# Fitting a nanobody to a LytTR-type domain

A phenylalanine on a short strand is the most distinctive residue of this site on the HTH LytTR-type domain-containing protein of *Jiulongibacter sediminis*. Lysines and a leucine precede it in the chain, and a helix lies nearby.

Target sequence: MRNSNTLKNPEFRKRPFEMIHVGSRTELLPSEIVLISADISYSYIHLNDGRKLLVSTNIQKLQERLLGIKEMVRVHRSHMINVKYLKTFDEKRAALKNNLSCPISRRKKINLENALNN

Starting nanobody: QVKLEESGGGLVQAGRSLRLSCAASEHLFRAIGLGWFRQAPGKERESVAVIKQVGDSTSYADSVKGRFTISRDNAKKTLYLQMNSLKPEDTAVYYCAAILGLVDEDYSWGQGTQVTVSS

Backbone model:
């Protein structure tokens, strides 16, 4: 089974145990990801074990590969988080595992609220 | 510095009511969930009620459903537990908690308040 399932059919969602491709020959489980942050055309991926990966895949493309994983939420134009590692948040910022934090945009706050409501 | 402070405990007759309060620091009040837990002598601490930050959705232990109500006041940064129809088996130290992570079970605890229910 290929990792790139289409999300045009809502019955075909990625499973949380499927690896996703994040770079050249690098694959990760979504459960390993705490935070994805954009850096110009690159992305940093912060892992639950404390490692930080720099990948050439931009955040928009990473988001597309993570569609269907309910825990993975775009919260800002430059940030995507795994809500299972969320500790606190307010209107403007999220605090996560490993002393990580990121901004929450007003426009994307609803995405976080929807993910936490379920 | 006190980050979670419970109040409202005491001695009460079975069938009566108590309301517990927990004053929280602004940081802890922003946790993904807030809850009340209790520990009877010689027993493990158990969840009583939890309220999520989003949607104020609530969950309760089966033993307290229909009798206890968790709520919060965002302006006062205060968590409440309304305990009605109290029973002797509700006797325990009640703890306020901020839930800072589900995977790592990262909780911040208050000091506790004693509730004693006499028959």
């Amino acid at each position: 089974m290929r990792n790139s399932n289409t999300l045009k059919n809502p019955e075909f969602r990625k499973r949380p145990f499927e690896m996703i491709h994040v770079g050249s020959r690098t694959e990760l489980l979504p459960s390993e990801i705490v935070l994805i942050s954009a850096d110009i055309s690159y992305s940093y991926i912060h892992l639950n074990d404390g490692r930080k990966l720099l990948v050439s895949t931009n955040i928009q493309k990473l988001q597309e590969r993570l569609l269907g994983i309910k825990e993975m939420v775009r919260v800002h134009r430059s940030h995507m988080i795994n809500v299972k590692y969320l500790k606190t948040f307010d209107e403007k910022r999220a605090a996560l595992k490993n002393n990580l934090s990121c901004p929450i945009s007003r426009r994307k706050k609803i995405n976080l609220e929807n993910a936490l409501n379920n | 510095q006190v980050k979670l402070e419970e109040s409202g405990g005491g001695l009460v007759q079975a069938g009566r009511s108590l309301r517990l309060s927990c004053a929280a620091s602004e940081h802890l009040f922003r946790a993904i969930g807030l809850g009340w837990f209790r520990q009877a002598p010689g027993k493990e601490r158990e969840s009583v009620a939890v309220i999520k930050q989003v949607g104020d959705s609530t969950s309760y232990a089966d033993s307290v459903k229909g009798r206890f109500t968790i709520s919060r006041d965002n302006a006062k940064k205060t968590l409440y537990l309304q305990m009605n129809s109290l029973k002797p088996e509700d006797t325990a130290v009640y703890y306020c908690a901020a839930i800072l992570g589900l995977v790592d079970e990262d909780y911040s605890w208050g000091q506790g308040t004693q509730v004693t229910v006499s028959s």

All structures and outcomes here come from computation, not from experiment. Numbering is sequential along each chain and follows no antibody scheme.

At the start, the binder's CDR1 loop forms backbone hydrogen bonds with target K87 and F89, CDR2 lies against F89 and the helix, and CDR3 reaches target K84 and K87. Each design is made from the best so far, called the working design, and compared with it.

## 1. R30N/G55P/L100M

Binder R30 bonds to the backbone of target F89 and forms a salt bridge with target D90. G55 has no steady contact, and L100 only grazes target L86, K87 and T88. The combination is worth a look, because it improves predicted binding, and it becomes the working design.

N30 keeps the backbone bond but loses the salt bridge, P55 brushes target E113, and M100 rests against target K87 and T88. Binder Q53 gains a hydrogen bond to the F89 backbone. Flexible methionine may fit the strand better than branched leucine, although no substitution is isolated.

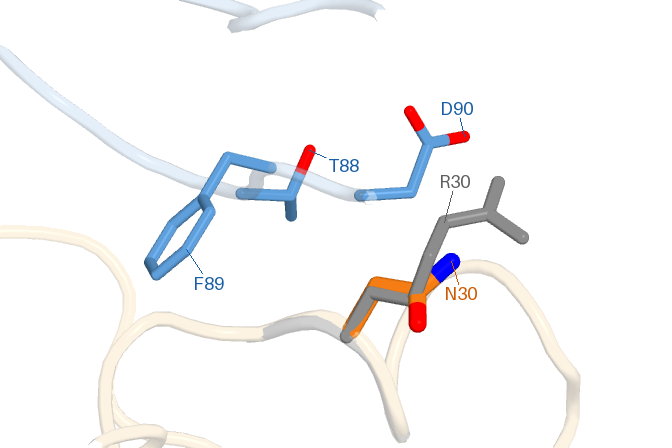
R30N beside target T88, F89 and D90, with the old side chain gray, the new one orange and target residues blue. Throughout, dashed lines are the polar contacts of just the one model drawn; the text goes by what most predictions agree on, which may be fewer bonds.

## 2. A31V/K52S/V54I

Binder A31 skims target K87 and T88, K52 hydrogen-bonds to the backbone of target L116, and V54 leans on target E113, L116 and N117. Scoring places this design far below the working design.

No reliable pose emerges. Serine may be too short to reach the helix, or isoleucine may crowd it.

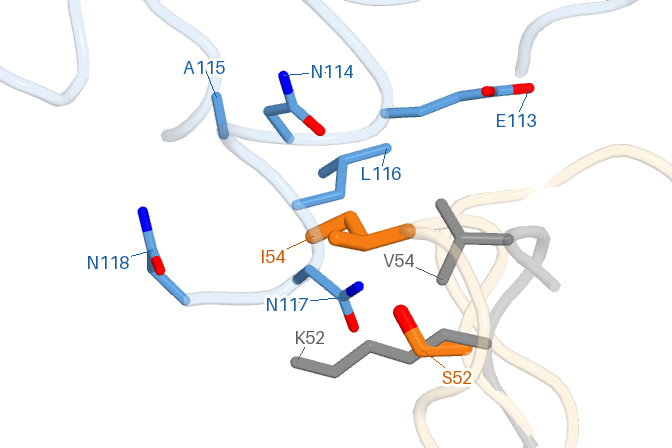
V54I and K52S laid onto the earlier pose, beside target E113 through N118.

## 3. A31T/I32T/V103E

Binder A31 lightly touches the target strand. I32 lies against target L86 and F89 and bonds to the K87 backbone, while V103 contacts target K84. When these substitutions are introduced, predicted binding is greatly weakened.

The complex cannot be modelled with confidence. One plausible cost is placing polar threonine against two hydrophobic target side chains.

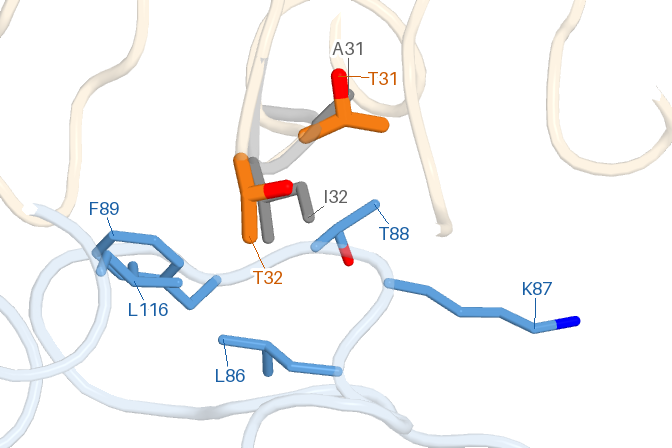
I32T and A31T laid onto the earlier pose, with target L86 through F89 and L116.

## 4. G33S/Q53K/D106E

Binder G33 has no steady contact, Q53 touches target F89 and bonds to its backbone, and D106 forms a salt bridge with target K87. In this binder, the substitutions greatly boost predicted binding, and all are carried forward.

S33 still has no steady partner, K53 stays against F89 without the hydrogen bond, and E106 keeps the salt bridge. Binder H27 and N30 now pack against target T88 and F89 respectively, though binder E26 approaches the like charge of target D90. Closer seating of CDR1 may explain the gain, which cannot be assigned to one substitution.

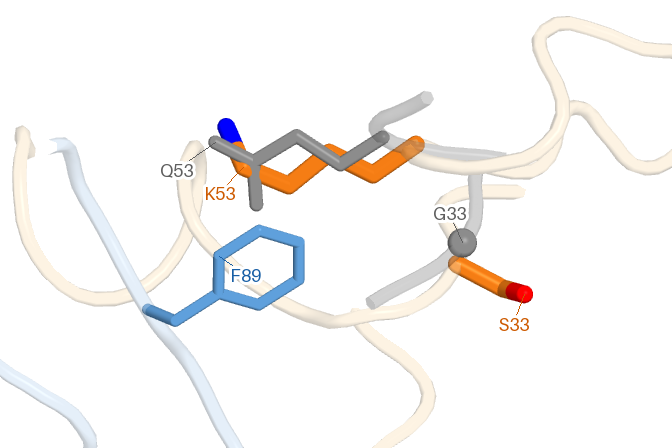
Q53K and G33S, with target F89.

## 5. V54L/M100E/G101W

Binder V54 contacts target F89, E113 and L116, M100 covers target K87 and T88, and G101 shares a backbone hydrogen bond with target L86. This design merits a look because it severely impairs predicted binding.

Its pose is uncertain. Added bulk at positions 54 and 101, or a charge replacing methionine, could each disturb the fit.

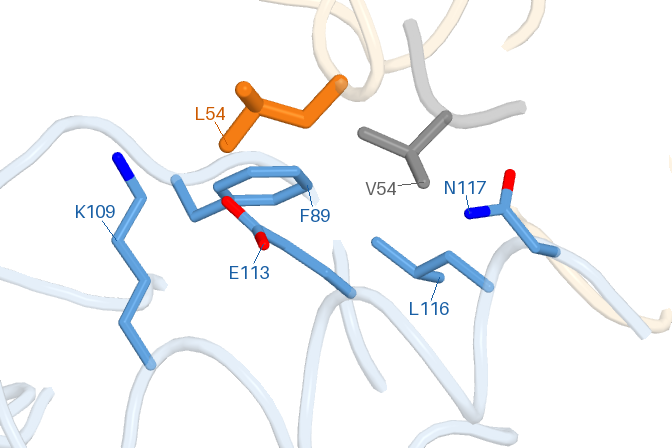
V54L among target F89, K109, E113, L116 and N117.

## 6. K53I/V54I/G101L

Binder K53 and V54 both touch target F89, V54 also meets the helix, and G101 bonds to target L86. The computation puts the result far below the working design.

Without a trustworthy pose, contacts cannot explain the loss. Adjacent isoleucines might fit poorly around F89, but the lost glycine is also a suspect.

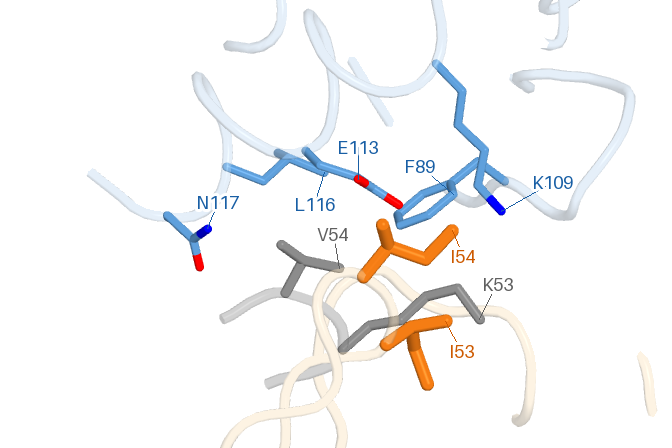
V54I and K53I near target F89, K109, E113, L116 and N117.

## 7. K53Q/P55G/M100L

Binder K53 rests on target F89, P55 on target N117, and M100 on target K87 and T88. When all three revert to their starting residues, predicted binding is weakened.

Q53 regains its bond to the F89 backbone, but G55 leaves the helix and L100 keeps only K87. Binder L102 also loses its packing and backbone bond with target K84. The recovered hydrogen bond apparently does not repay these losses.

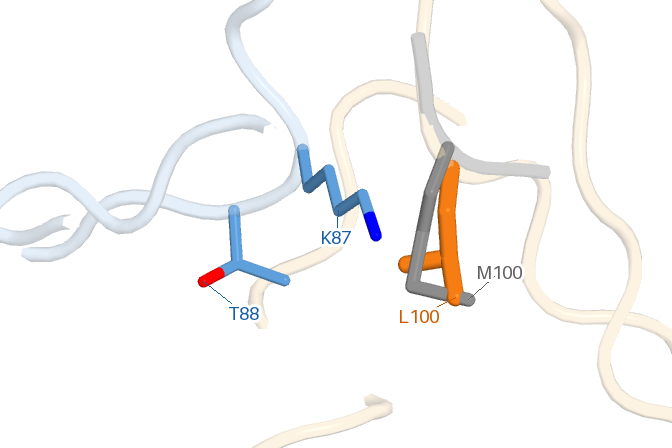
M100L beside target K87 and T88.

## 8. G101L

Binder G101 has no side chain and meets target L86 through a backbone hydrogen bond. Here, leucine sharply reduces predicted binding.

L101 touches target Y85, K87 and K97, and binder D104 gains a salt bridge with K97. However, the L86 bond disappears, along with binder L102's backbone bond and packing at target K84. This single substitution suggests that CDR3's backbone pairing matters more than added side-chain contact.

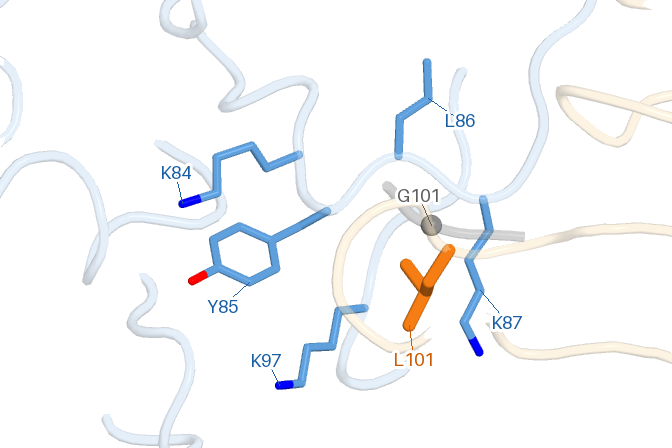
G101L with target K84 through K87 and K97.

## 9. G101Y/L102F/D104S

Binder G101 and L102 pair with the backbones of target L86 and K84, while D104 just reaches target K97. The design deserves attention because predicted binding falls steeply.

No dependable placement is found. Neighbouring aromatic rings may keep CDR3 from lying close along the target backbone.

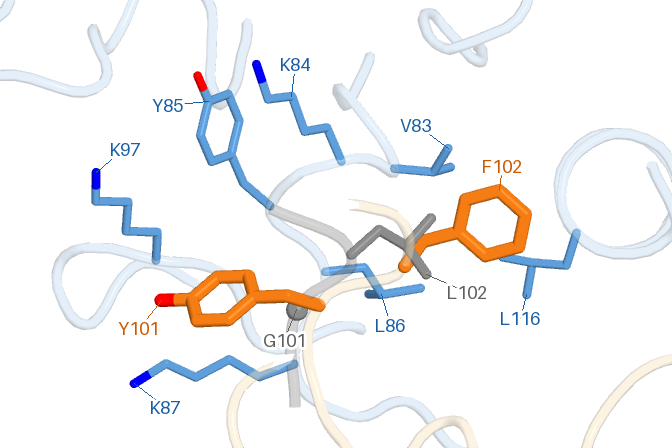
G101Y and L102F with target V83 through K87, K97 and L116.

## 10. D56G

Binder D56, in CDR2, has no steady contact with the target. Scoring places the glycine variant above the working design, which it replaces.

G56 makes no steady contact either, so direct contacts do not explain the gain. Glycine might ease the turn after P55, or removing a negative charge might help.

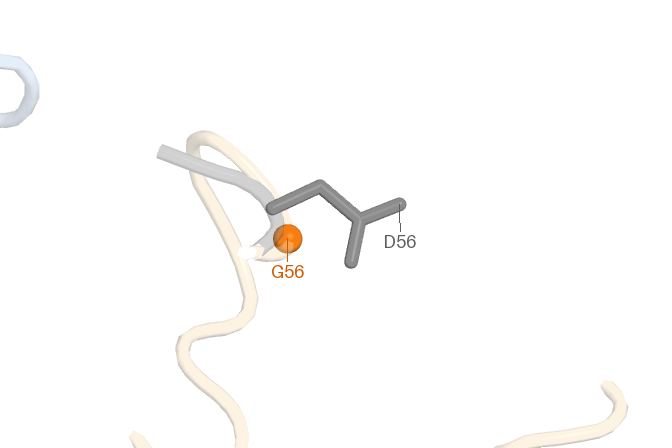
D56G, with no target residue close enough to be drawn.

## 11. G101L

In the new working design, binder G101 still bonds to the backbone of target L86. When leucine is introduced on this background, predicted binding is much weaker.

L101 again trades that bond for contact with target Y85, K87 and K97. Binder L102 and V103 both lose their backbone bonds to target K84, supporting the idea that leucine here unseats the neighbouring stretch of CDR3.

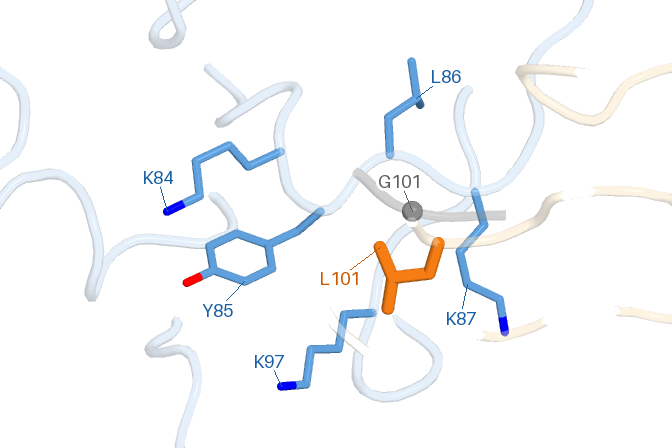
G101L beside target K84 through K87 and K97.

## 12. K53R/M100L/E106D

Binder K53 touches target F89, M100 spans target K87 and T88, and E106 pairs with the charge of K87. In this binder, these conservative substitutions greatly reduce predicted binding.

R53 contacts F89 and bonds to its backbone, D106 keeps the salt bridge, and L100 loses T88. Elsewhere, binder I32 comes off F89, and G101 and L102 lose their backbone bonds. Even chemically similar residues seem able to shift the wider interface.

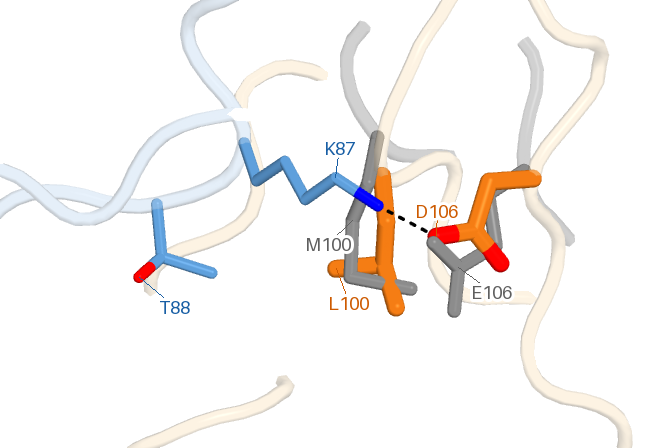
M100L and E106D with target K87 and T88.

## 13. D104M

In the current working design, binder D104 forms a salt bridge with target K97. The substitution is worth examining because it strongly impairs predicted binding.

M104 finds no steady partner, and binder G101, L102 and V103 all lose their backbone bonds to the target. The aspartate probably helps hold CDR3 in place, through its charge pairing or its effect on loop shape.

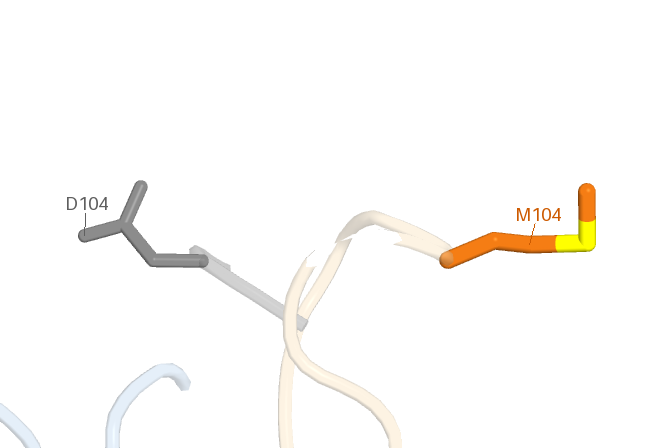
D104M with the old binder laid onto the new pose and no target residue near enough to be drawn.

## 14. I32L/V54L/L102T

Binder I32 contacts target L86 and F89 and bonds to the K87 backbone. V54 touches target F89, E113 and L116, and L102 holds target K84. The calculation ranks this design far below the working design.

L32 keeps its packing but loses the backbone bond, L54 loses L116, and T102 only grazes target V83 and K84. Binder V103's bond to K84 also goes. Side-chain shape appears to matter alongside hydrophobicity, though the three effects cannot be separated.

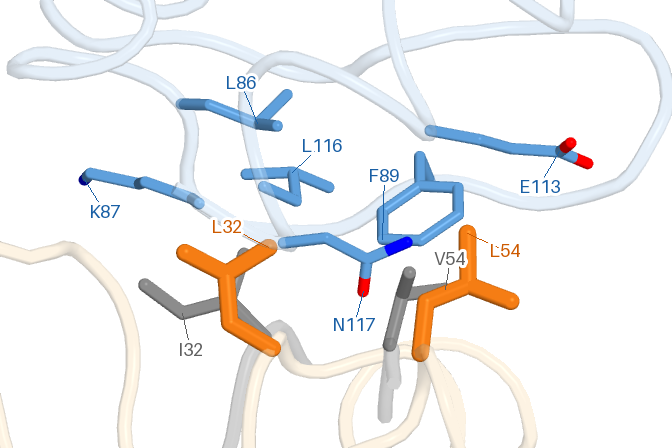
V54L and I32L with target L86, K87, F89, E113, L116 and N117.

## 15. H27Q/K53F/V103D

Binder H27 lies on target T88 and K53 on target F89, while V103 both packs against and bonds to target K84. With these substitutions in place, predicted binding is greatly weakened.

The model offers no convincing pose. An aspartate near a lysine looks attractive, but it may sacrifice valine's nonpolar contact, and the other substitutions could also contribute.

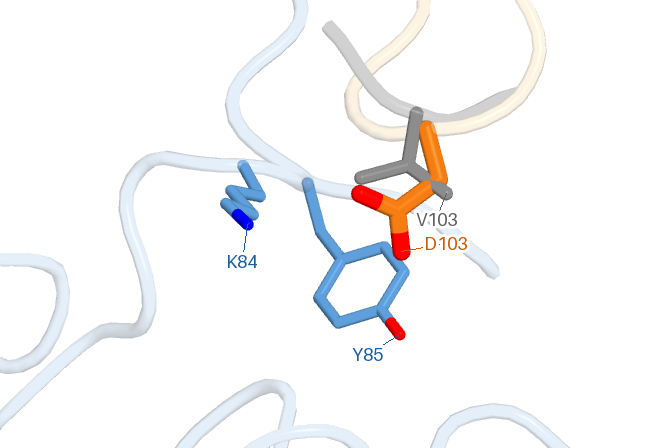
V103D laid onto the earlier pose, beside target K84 and Y85.

## 16. N30E/I32L/I99F

Binder N30 and I32 pair with the backbones of target F89 and K87, and both pack against F89. I99 makes only glancing contact with K87. Together, the substitutions sharply reduce predicted binding.

The binding geometry is unresolved. Glutamate could be repelled by target D90, and L32 accompanies a lost backbone bond in design 14.

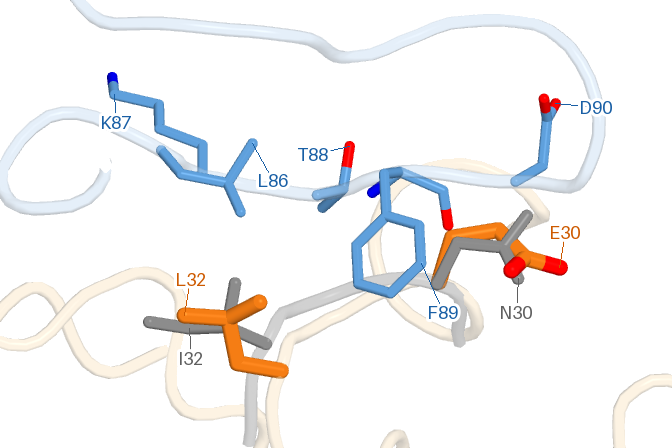
I32L and N30E along target L86 through D90.

## 17. I32V/P55W/G101Y

Binder I32 contacts target L86, K87 and F89, P55 rests on target N117, and G101 bonds to L86. This set is worth a look because it impairs predicted binding, though less severely than other designs that replace G101.

V32 and W55 preserve their positions' contacts. Y101 keeps the L86 bond and touches target Y85, L86, K87 and K97. Binder L102 gains packing with target V83 and L116 but loses its bond to target K84, while V54 loses F89 and M100 loses target T88. A side chain at 101 can therefore coexist with the L86 bond, but may still disturb the next residue.

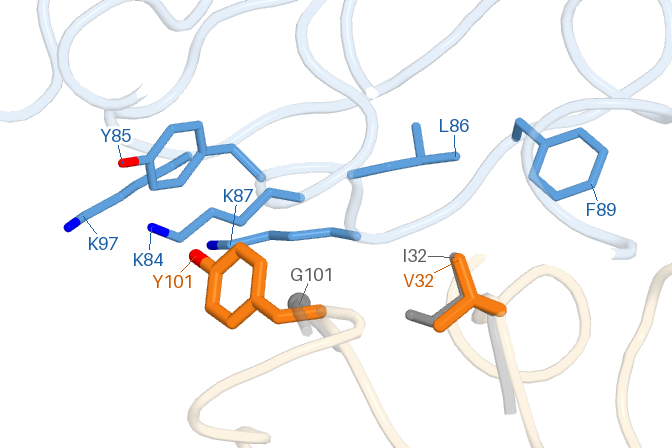
G101Y and I32V with target K84 through K87, F89 and K97.

## 18. I32P/K53Q/M100L

Binder I32 bonds to the backbone of target K87 and touches target L86 and F89. K53 meets F89, and M100 covers target K87 and T88. Scoring puts the design far below the working design.

P32 contacts K87 and F89 without the backbone bond, as might be expected of a residue with no amide hydrogen. Q53 bonds to F89, L100 keeps only T88, and binder H27 leaves T88. Binder G101 switches its bond from L86 to K87, and L102 loses its bond to target K84, suggesting that CDR3 slips along the strand.

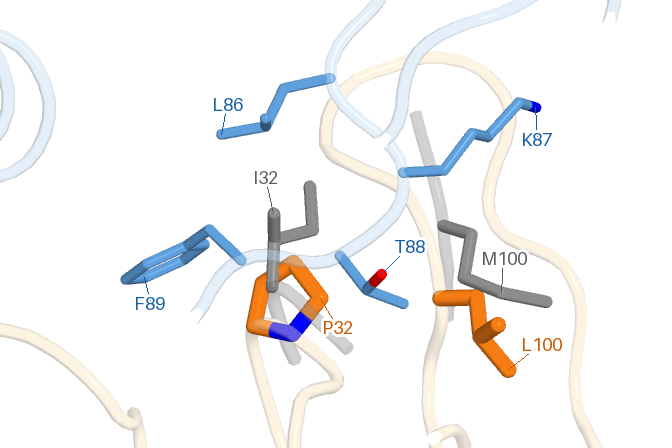
I32P and M100L along target L86 through F89.

## 19. N30L/G101R/V103L

Binder N30, G101 and V103 form backbone bonds with target F89, L86 and K84 respectively. When all three are substituted, predicted binding is much weaker.

No pose is secure enough to interpret. Arginine would bring bulk and positive charge near several target lysines, which is one possible cause.

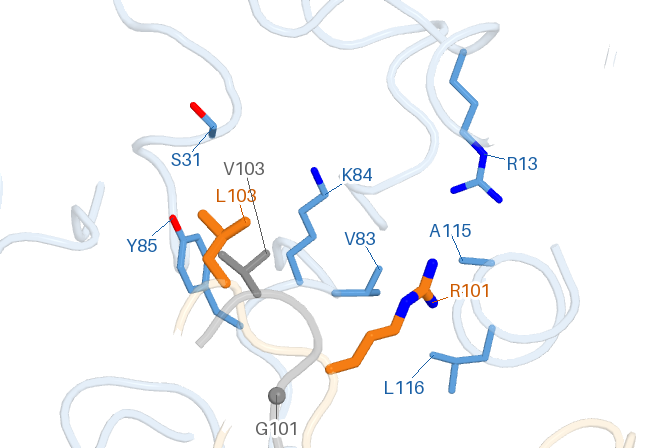
G101R and V103L with target residues including V83, K84, Y85 and L116.

## What this target wants

The best overall is design 10, which carries R30N/G33S/Q53K/G55P/D56G/L100M/D106E. Its interface is modelled with confidence, and it is predicted to bind far better than the starting nanobody.

Final sequence: QVKLEESGGGLVQAGRSLRLSCAASEHLFNAISLGWFRQAPGKERESVAVIKKVPGSTSYADSVKGRFTISRDNAKKTLYLQMNSLKPEDTAVYYCAAIMGLVDEEYSWGQGTQVTVSS

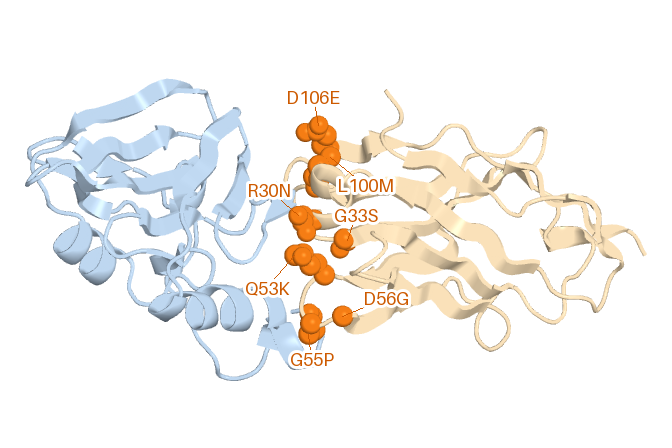
The final complex, with the target pale blue, the binder pale orange and side chains that differ from the start as orange spheres.

The predictions favor backbone pairing along target K84 through F89. Binder N30 and I32 pair with target F89 and K87, G101 with target L86, and L102 and V103 with target K84. The clearest evidence on this stretch, from single substitutions, supports glycine at binder position 101 and aspartate at 104, facing target K97. Glycine at 56 also helps on its own, without steady contact.

The remaining preferences come from grouped substitutions and are less certain. Around target F89 and the helix, the models favor the beta-branched hydrophobic residues I32 and V54, the long chain of K53 and the compact ring of P55. Along the strand, they favor binder H27 against target T88, flexible M100 across target K87 and T88, and acidic E106 beside K87. Nonpolar L102 and V103 suit the contact with target K84.

The predictions argue against bulk at binder position 101, loss of the acid at 104, proline or a polar residue at 32, and larger side chains at 54. Above all, they disfavor gaining side-chain contacts at the expense of the backbone pairing.